# Redesigning a nanobody against an ATP-dependent protease La domain protein

The target was an ATP-dependent protease La domain protein from Solirubrobacterales.

Target sequence: MFLEDDEAEELVDEEAQSEAREAYAELVEQATDKELTPEELAELSAYGMAATVDFGLDAKQGLLDLRSENARLRLVTRLFRAATKRLDFIERAQARARSNGKVRFG

Starting nanobody, numbered sequentially along the chain: EVQLVESGGGLVQAGGSLGLSCSASGLTSRIYIMGWYRQAPGKQREFVARISSFGRTKYADTVKGRFTISRDNAKNTVYLQMNSLKPEDTAVYYCSSYTYSGKEYWGQGTLVTVSS

Backbone model:
């Protein structure tokens, strides 16, 4: 089965792919303190990256509705960046609570 | 067309310092890893240092403590500060980049000569 049923078979948009993989690598590093190797990264599609992250059902359904890998890459980029931002807020809130300071977001 | 351009090579006396830089242009993909390799006459190319877009570094044991790699992500530029140079550091130094799309690019090299 082709990845892009409704369009002429297209090359993956390198900028979209690189942005998605960068956003993914950032999330993985922040969440797990693990650096992905180039070899691990080179094999990842939008679905492959998304499968390793718990976005919840609505986001996964949104990915399944897309017929273009480039569209999926753009969506996962937004999802990964949002997840990184949420993780950063949680970590800052925990650090402030531990110091007995006021909890502030910002 | 993708180009990696090294600069900063030259002749320096042992114990001296030299800074290299390398700028990448013409890329359609973001760069994950930038690095430096070197090749002395009659030897195989060897790893010197690398830095990821997140700032994680790795150095060859032979240069640890003497060389410092750094990077400006906005300019797609990597730097190598070489201190306490030794004659065995004499080599052609090559810049490399590895993109998030899985492509690897190399510069044409810059000669560093360390005289005793």

All structures and outcomes here are computed predictions, untested in the laboratory.

## Round 1: p.Phe54Tyr + p.Tyr98Leu

The pair p.Phe54Tyr + p.Tyr98Leu was predicted to leave binding about the same. In the binder's CDR2 loop, Phe54 had rested against target Ala25, Glu26 and Glu29; tyrosine shifted toward Glu22 and hydrogen-bonded to the target backbone there and at Glu26. In CDR3, Leu98 touched target Pro38 and Leu41 but lost the hydrogen bond from Tyr98 to the Pro38 backbone. Gains and losses may have cancelled. The starting design remained the parent, the best design so far and the basis for further replacements.

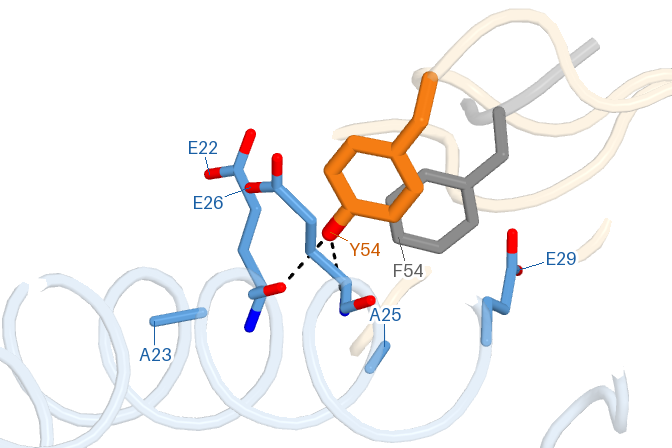
The p.Phe54Tyr replacement near target Glu22, Ala25, Glu26 and Glu29, with the old side chain gray, the new one orange and target residues blue. Throughout, dashed lines are the polar contacts of just the one model drawn; the description keeps to bonds found in a majority of the models.

## Round 2: p.Thr28Ile + p.Gly102Lys

Predictions rated p.Thr28Ile + p.Gly102Lys as tolerated, with no clear benefit. Binder Thr28, in CDR1, had hydrogen-bonded to target Glu14, whereas the nonpolar isoleucine found no lasting partner. In CDR3, Gly102 had only grazed target Arg21, and the longer lysine reached Glu39 and Ala42. This looked like an even trade, and neither replacement was kept.

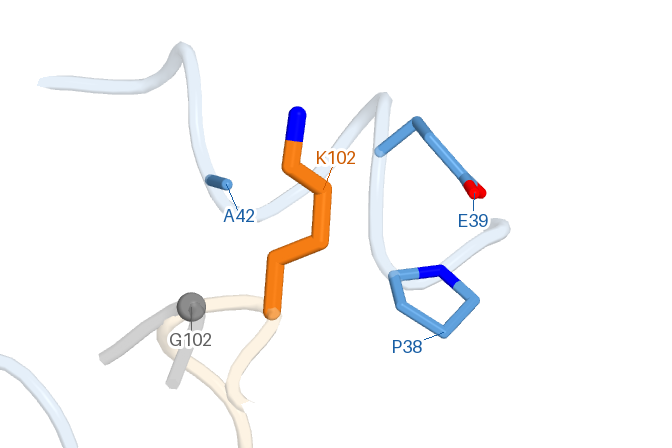
The p.Gly102Lys replacement beside target Pro38, Glu39 and Ala42.

## Round 3: p.Arg30Ser + p.Tyr100Phe

Together, p.Arg30Ser + p.Tyr100Phe were predicted to strengthen binding. Binder Arg30, in CDR1, had formed salt bridges with target Glu19 and Glu22, but also sat near the target's positively charged Arg81. Serine gave up those bridges for a hydrogen bond to Glu22. In CDR3, Phe100 preserved the tyrosine's contacts with target Ser18, Arg21, Glu22 and Leu41, including a hydrogen bond from its own backbone to Arg21.

Relief of charge repulsion may have helped, as may removing a hydroxyl that was costly to bury, but the effects could not be separated. This variant became the parent.

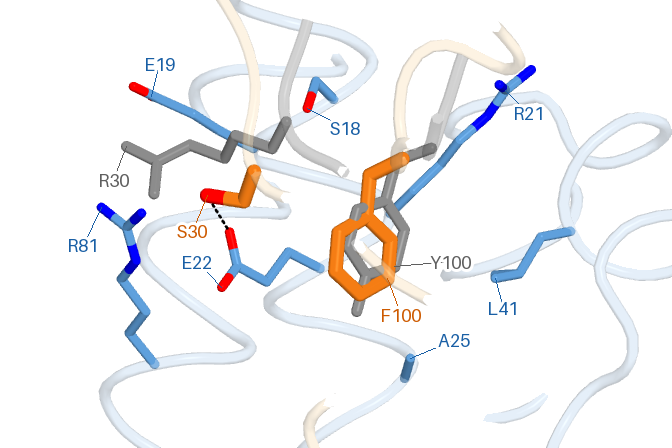
The p.Tyr100Phe and p.Arg30Ser replacements among target Ser18, Glu19, Arg21, Glu22, Leu41 and Arg81.

## Round 4: p.Ser30Gly + p.Ser52Gly

Weaker binding was predicted for p.Ser30Gly + p.Ser52Gly. The parent's Ser30 hydrogen-bonded to target Glu22, and its Ser52, in CDR2, to target Glu35. The glycines lost these bonds and hardly met the target. Missing hydroxyls and looser loops were both plausible causes, and the serines stayed.

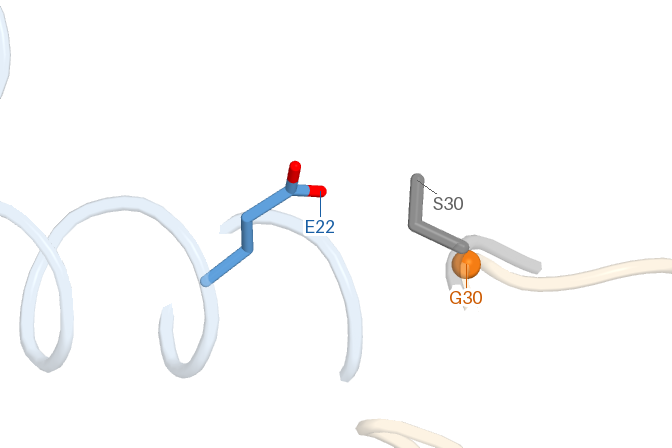
The p.Ser30Gly replacement next to target Glu22.

## Round 5: p.Ser29Leu + p.Tyr98Leu + p.Ser101Lys

The combination p.Ser29Leu + p.Tyr98Leu + p.Ser101Lys was predicted to be severely damaging and was dropped. In the parent, Tyr98 lay against target Pro38, while Ser29 and Ser101 skimmed the target helix around Ser18. The variant could not be placed reliably on the target, so its contacts were unknown. Since Leu98 had been tolerated in round 1, albeit in different company, suspicion fell more on the bulky replacements for the serines.

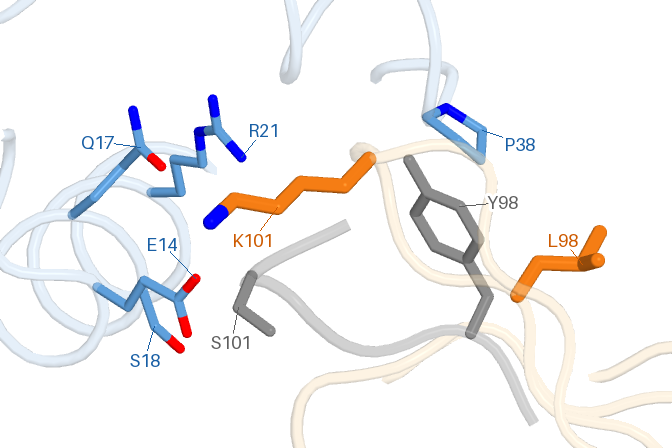
The p.Ser101Lys and p.Tyr98Leu replacements, overlaid on the parent's pose, with target Glu14, Ser18, Arg21 and Pro38.

## Round 6: p.Arg50Lys + p.Phe54Asn

With p.Arg50Lys + p.Phe54Asn, predicted binding weakened sharply. Binder Arg50, in CDR2, had formed a salt bridge with target Glu35. Lysine retained the charge with less reach, while asparagine offered much less surface than Phe54 for covering target Ala25 and its neighbours. Either could have mattered, but no dependable complex emerged to show how. The parent was retained.

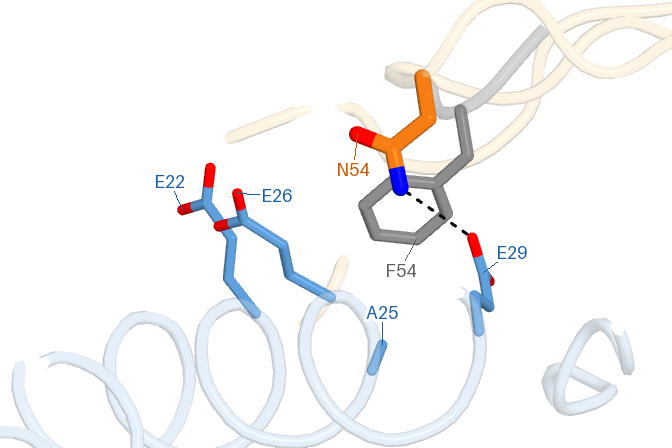
The p.Phe54Asn replacement alongside target Glu22, Ala25, Glu26 and Glu29.

## Round 7: p.Tyr32Ser + p.Phe54Trp

The variant p.Tyr32Ser + p.Phe54Trp was predicted to bind far more weakly and was set aside. Binder Tyr32, in CDR1, had nestled against target Leu36, Pro38 and Leu41 and hydrogen-bonded to the Leu36 backbone. Serine was probably too short to do the same, and tryptophan may have been too large at position 54, though the new arrangement was too uncertain to tell.

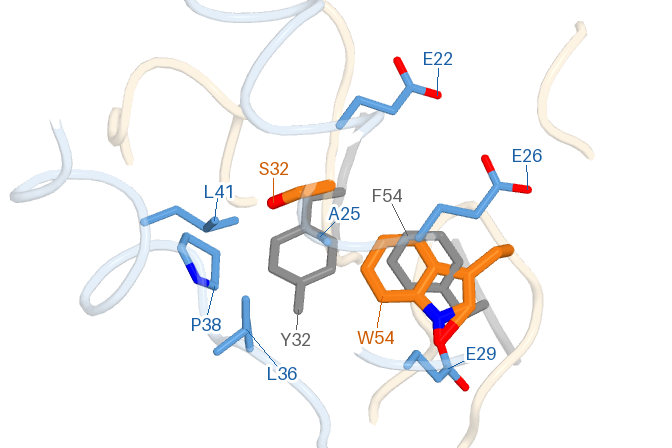
The p.Phe54Trp and p.Tyr32Ser replacements with target Ala25, Glu26, Glu29, Leu36, Pro38 and Leu41.

## Round 8: p.Phe54Trp + p.Arg56Tyr + p.Phe100Tyr

A large loss of binding was predicted for p.Phe54Trp + p.Arg56Tyr + p.Phe100Tyr, so the parent stood. Binder Arg56, in CDR2, had made salt bridges with target Glu29 and Asp33, which a neutral tyrosine could not reproduce. The variant's own contacts were unresolved. Tyr100 had been accommodated in the starting design, making the CDR2 replacements the likelier cause.

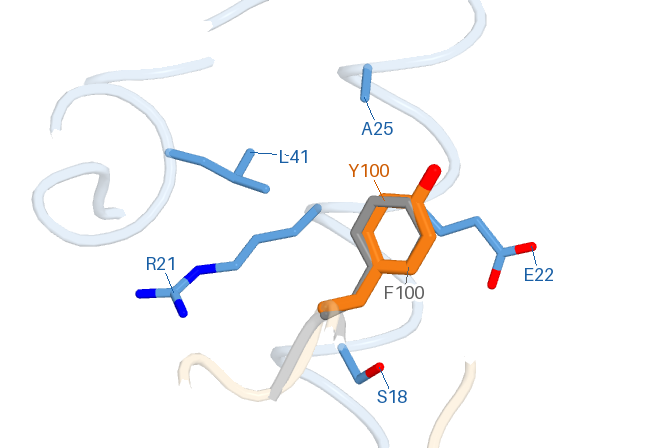
The p.Phe100Tyr replacement near target Ser18, Arg21, Glu22, Ala25 and Leu41.

## Round 9: p.Ser29Gly + p.Phe54Pro + p.Phe100Trp

Introducing p.Ser29Gly + p.Phe54Pro + p.Phe100Trp was predicted to be highly damaging. The parent's Phe54 and Phe100 both leaned on the target helix spanning Ser18 to Glu29, while its Ser29 was peripheral. Proline may have bent CDR2, tryptophan crowded the helix, or glycine loosened CDR1. No trustworthy placement was available to distinguish these ideas, and nothing was carried forward.

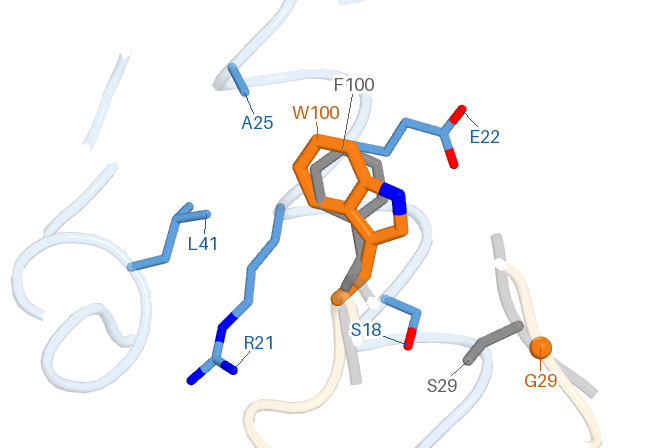
The p.Phe100Trp and p.Ser29Gly replacements beside target Ser18, Arg21, Glu22 and Leu41.

## Round 10: p.Ser29Gln + p.Arg56Pro

Predicted binding fell steeply with p.Ser29Gln + p.Arg56Pro, which was discarded. Binder Ser29 had only brushed target Ser18, but Arg56 had stretched along the target loop from Asp33 to Glu35 and hydrogen-bonded to the Asp33 backbone. Proline lacks that reach and restricts its own backbone, a plausible explanation that the uncertain structure could not confirm.

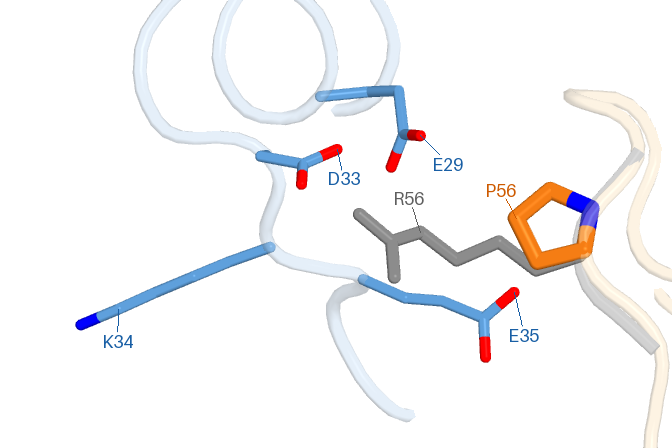
The p.Arg56Pro replacement, superimposed on the parent's pose, with target Glu29, Asp33, Lys34 and Glu35.

## Round 11: p.Ser52Lys + p.Phe100Arg

The replacements p.Ser52Lys + p.Phe100Arg were predicted to weaken binding greatly and were not kept. Positive charges might seem suited to this acidic surface. However, binder Ser52 had reached target Glu35 with a very short side chain, and Phe100 had occupied a site bordered by the target's nonpolar Leu41 and positive Arg21. Crowding and repulsion were possible, although the new contacts could not be established.

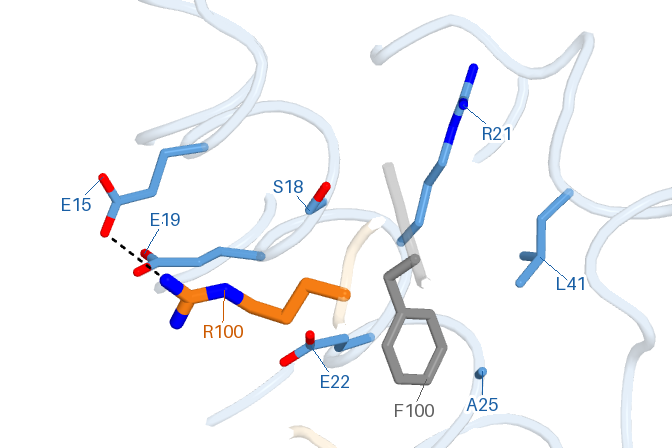
The p.Phe100Arg replacement among target Ser18, Glu19, Arg21, Glu22 and Leu41.

## Round 12: p.Ser30Pro + p.Tyr32Phe + p.Ser52Met

Severe damage to binding was predicted for p.Ser30Pro + p.Tyr32Phe + p.Ser52Met. The original binder residues had hydrogen-bonded to target Glu22, the Leu36 backbone and Glu35, respectively. Every replacement removed a hydroxyl, suggesting that these polar links mattered collectively, but the variant settled into no credible binding arrangement. The parent was unchanged.

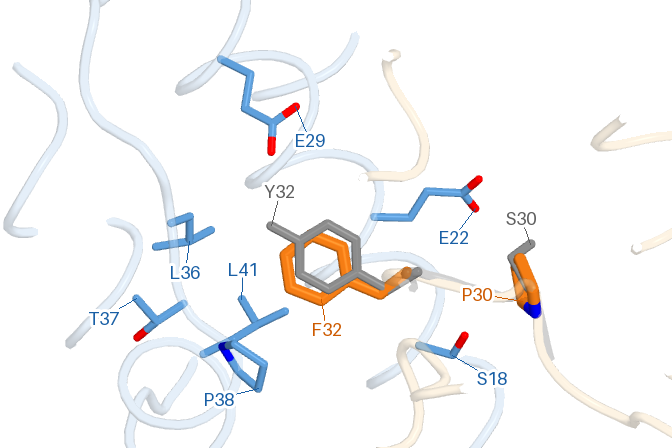
The p.Tyr32Phe and p.Ser30Pro replacements near target Glu22, Leu36, Pro38 and Leu41.

## Round 13: p.Arg56Leu + p.Gly102Ala

The pair p.Arg56Leu + p.Gly102Ala was predicted to be advantageous and gave the new parent. Binder Leu56 still lay along target Glu29, Asp33, Lys34 and Glu35, though without arginine's salt bridges or hydrogen bond. Where Gly102 had made almost no contact, Ala102 met target Leu41 and Ala42, nonpolar partners suited to a methyl group.

Elsewhere, binder Tyr32 gained a hydrogen bond to target Glu29, while Ser30 and Ser52 lost theirs to target Glu22 and Glu35. Better nonpolar contact may have outweighed the polar losses, but neither replacement was tested alone.

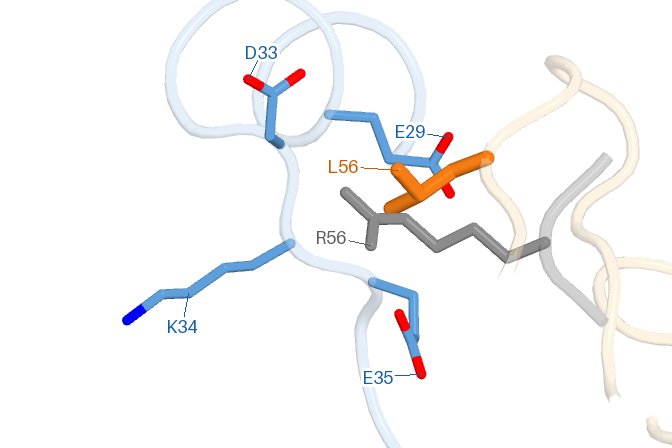
The p.Arg56Leu replacement beside target Glu29, Asp33, Lys34 and Glu35.

## Round 14: p.Phe54Met + p.Phe100Thr + p.Ser101Asn

For p.Phe54Met + p.Phe100Thr + p.Ser101Asn, the prediction was much weaker binding, and the parent stayed. Its Phe54 and Phe100 had covered the target helix between Arg21 and Glu29, with Ser101 at the fringe. Flexible methionine and small threonine may have been poor substitutes for flat rings, though no reliable structure showed their contacts.

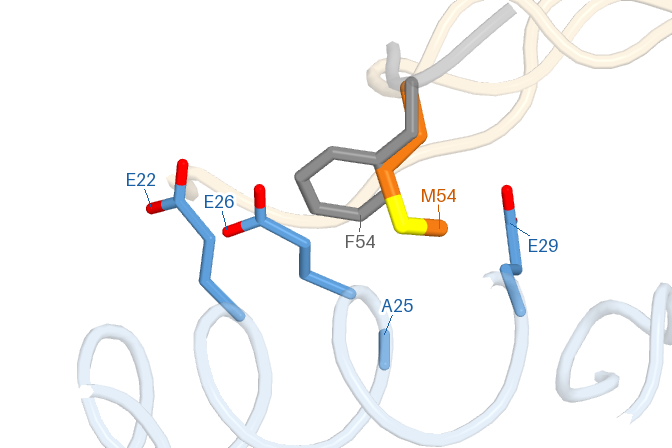
The p.Phe54Met replacement, laid over the parent's pose, with target Glu22, Ala25, Glu26 and Glu29.

## Round 15: p.Ile33Tyr + p.Ser52Asn + p.Leu56Arg

Stronger binding was predicted for p.Ile33Tyr + p.Ser52Asn + p.Leu56Arg, and all three were carried forward. Binder Ile33, in CDR1, had simply touched target Glu35; tyrosine added hydrogen bonds to that residue and the target's Leu36 backbone. Binder Ser52 had bonded to target Glu29 in this parent, whereas the asparagine amide linked Glu29 and Glu35. Restored Arg56 recovered its salt bridges to target Glu29 and Asp33 and its bond to the Asp33 backbone.

Hydrogen bonds also returned at binder Ser30 and Tyr98, although Tyr32 lost its bond to target Glu29. The richer polar network probably suited this acidic patch. Arginine's return also cautioned against crediting leucine for round 13.

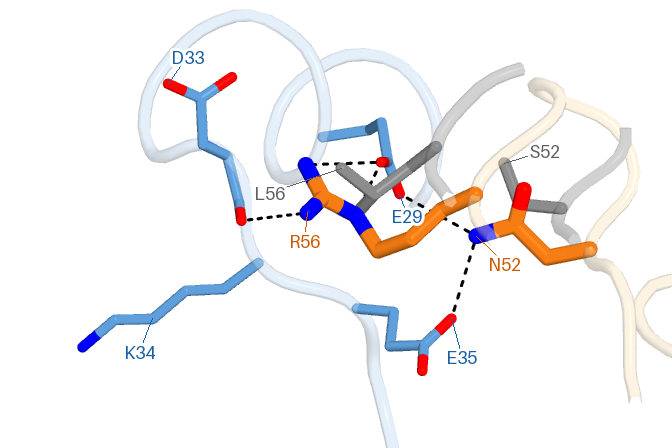
The p.Leu56Arg and p.Ser52Asn replacements with target Glu29, Asp33, Lys34 and Glu35.

## Round 16: p.Tyr32His + p.Ser101Pro

Combining p.Tyr32His + p.Ser101Pro was predicted to be very damaging, and neither was adopted. The parent's Tyr32 contacted target Ala25, Leu36 and Leu41, and its Ser101 now hydrogen-bonded to target Glu14. Smaller, more polar histidine may have fitted the nonpolar patch poorly, while proline removed a hydrogen-bond donor and constrained CDR3. The variant's position on the target remained uncertain.

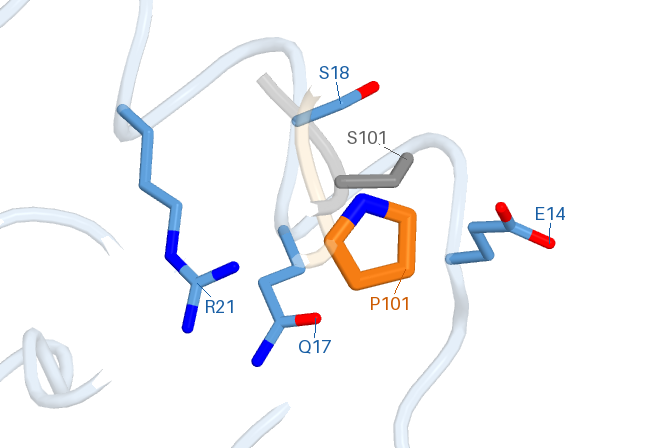
The p.Ser101Pro replacement, overlaid on the parent's pose, near target Glu14, Gln17, Ser18 and Arg21.

## Round 17: p.Tyr98Asn + p.Ser101Asn + p.Ala102Gly

The CDR3 set p.Tyr98Asn + p.Ser101Asn + p.Ala102Gly was predicted to weaken binding. Binder Asn98 still touched target Pro38 but lost tyrosine's bond to that backbone and its contact with Leu41. Asn101 bonded to the backbone of target Glu14, and Gly102 let go of target Ala42. Nearby, the binder's Phe100 backbone lost its hydrogen bond to target Arg21. Thinner coverage of the nonpolar patch was a likely contributor, and the parent was kept.

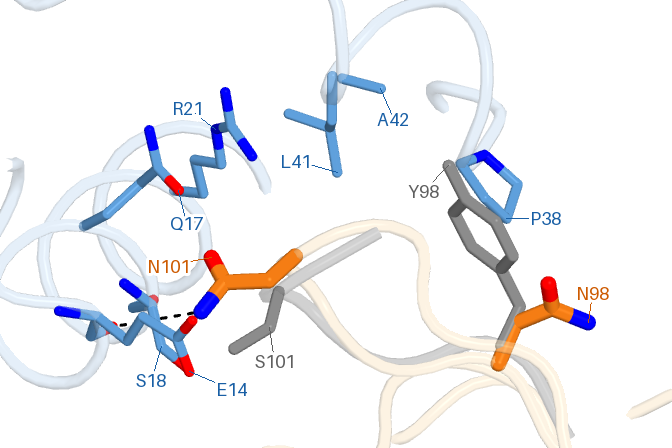
The p.Ser101Asn and p.Tyr98Asn replacements among target Glu14, Ser18, Arg21, Pro38 and Leu41.

## Round 18: p.Asn52Arg + p.Phe54Asp + p.Lys103Arg

Binding was predicted to be far weaker with p.Asn52Arg + p.Phe54Asp + p.Lys103Arg, which was rejected. Aspartate introduced negative charge where binder Phe54 had met target Glu26 and Glu29, inviting repulsion. Arginine may have been too long to replace Asn52, whereas in CDR3 it preserved the charge with which Lys103 had paired with target Glu14. Without a dependable complex, these explanations remained inferences.

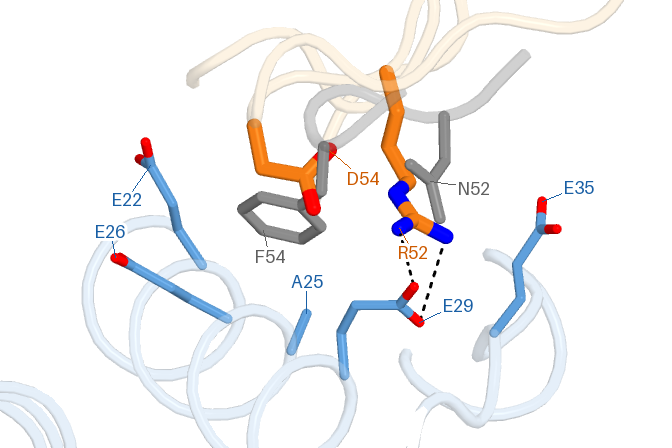
The p.Asn52Arg and p.Phe54Asp replacements beside target Ala25, Glu26, Glu29 and Glu35.

## The final design

The best design came from round 15 and carried p.Arg30Ser + p.Ile33Tyr + p.Ser52Asn + p.Tyr100Phe + p.Gly102Ala relative to the start. It was predicted to bind far better than the starting nanobody, with a confidently modelled interface.

Final sequence: EVQLVESGGGLVQAGGSLGLSCSASGLTSSIYYMGWYRQAPGKQREFVARINSFGRTKYADTVKGRFTISRDNAKNTVYLQMNSLKPEDTAVYYCSSYTFSAKEYWGQGTLVTVSS

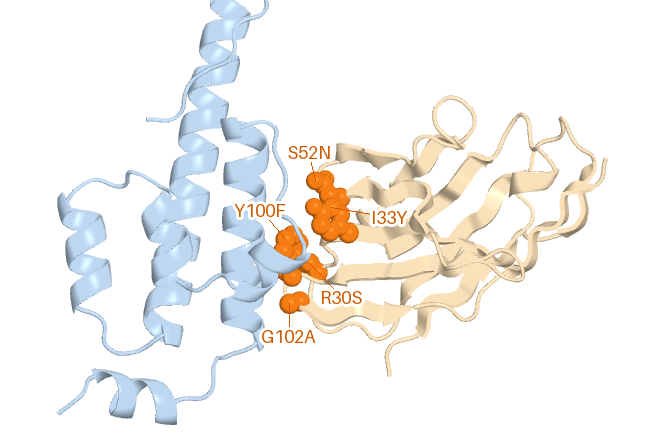
The whole final complex, with the target pale blue, the binder pale orange and side chains that differ from the start as orange spheres.

## What this target wants from a binder

The predictions favored an aromatic core: binder Phe54 and Phe100 against the target helix around Ala25, and Tyr32 and Tyr98 combining nonpolar contact with hydrogen bonds to the target backbone at Leu36 and Pro38. Tyrosine was also accommodated at 54 and 100, as was leucine at 98 alongside Tyr54. Alanine at 102 extended the contact to target Ala42.

Around that core, they favored hydrogen-bond donors and well-placed positive charges facing the target's acidic residues. Binder Ser30, Tyr33, Asn52 and Ser101 supplied the hydrogen bonds, and Arg50, Arg56 and Lys103 the salt bridges, although leucine also served at 56.

The predictions disfavored variants with nonaromatic residues at binder positions 54 or 100, tryptophan at either, long side chains at 52, loss of Tyr32, or proline in the contacting loops. Because replacements always came in groups, these are patterns across variants and do not establish the effect of any single residue.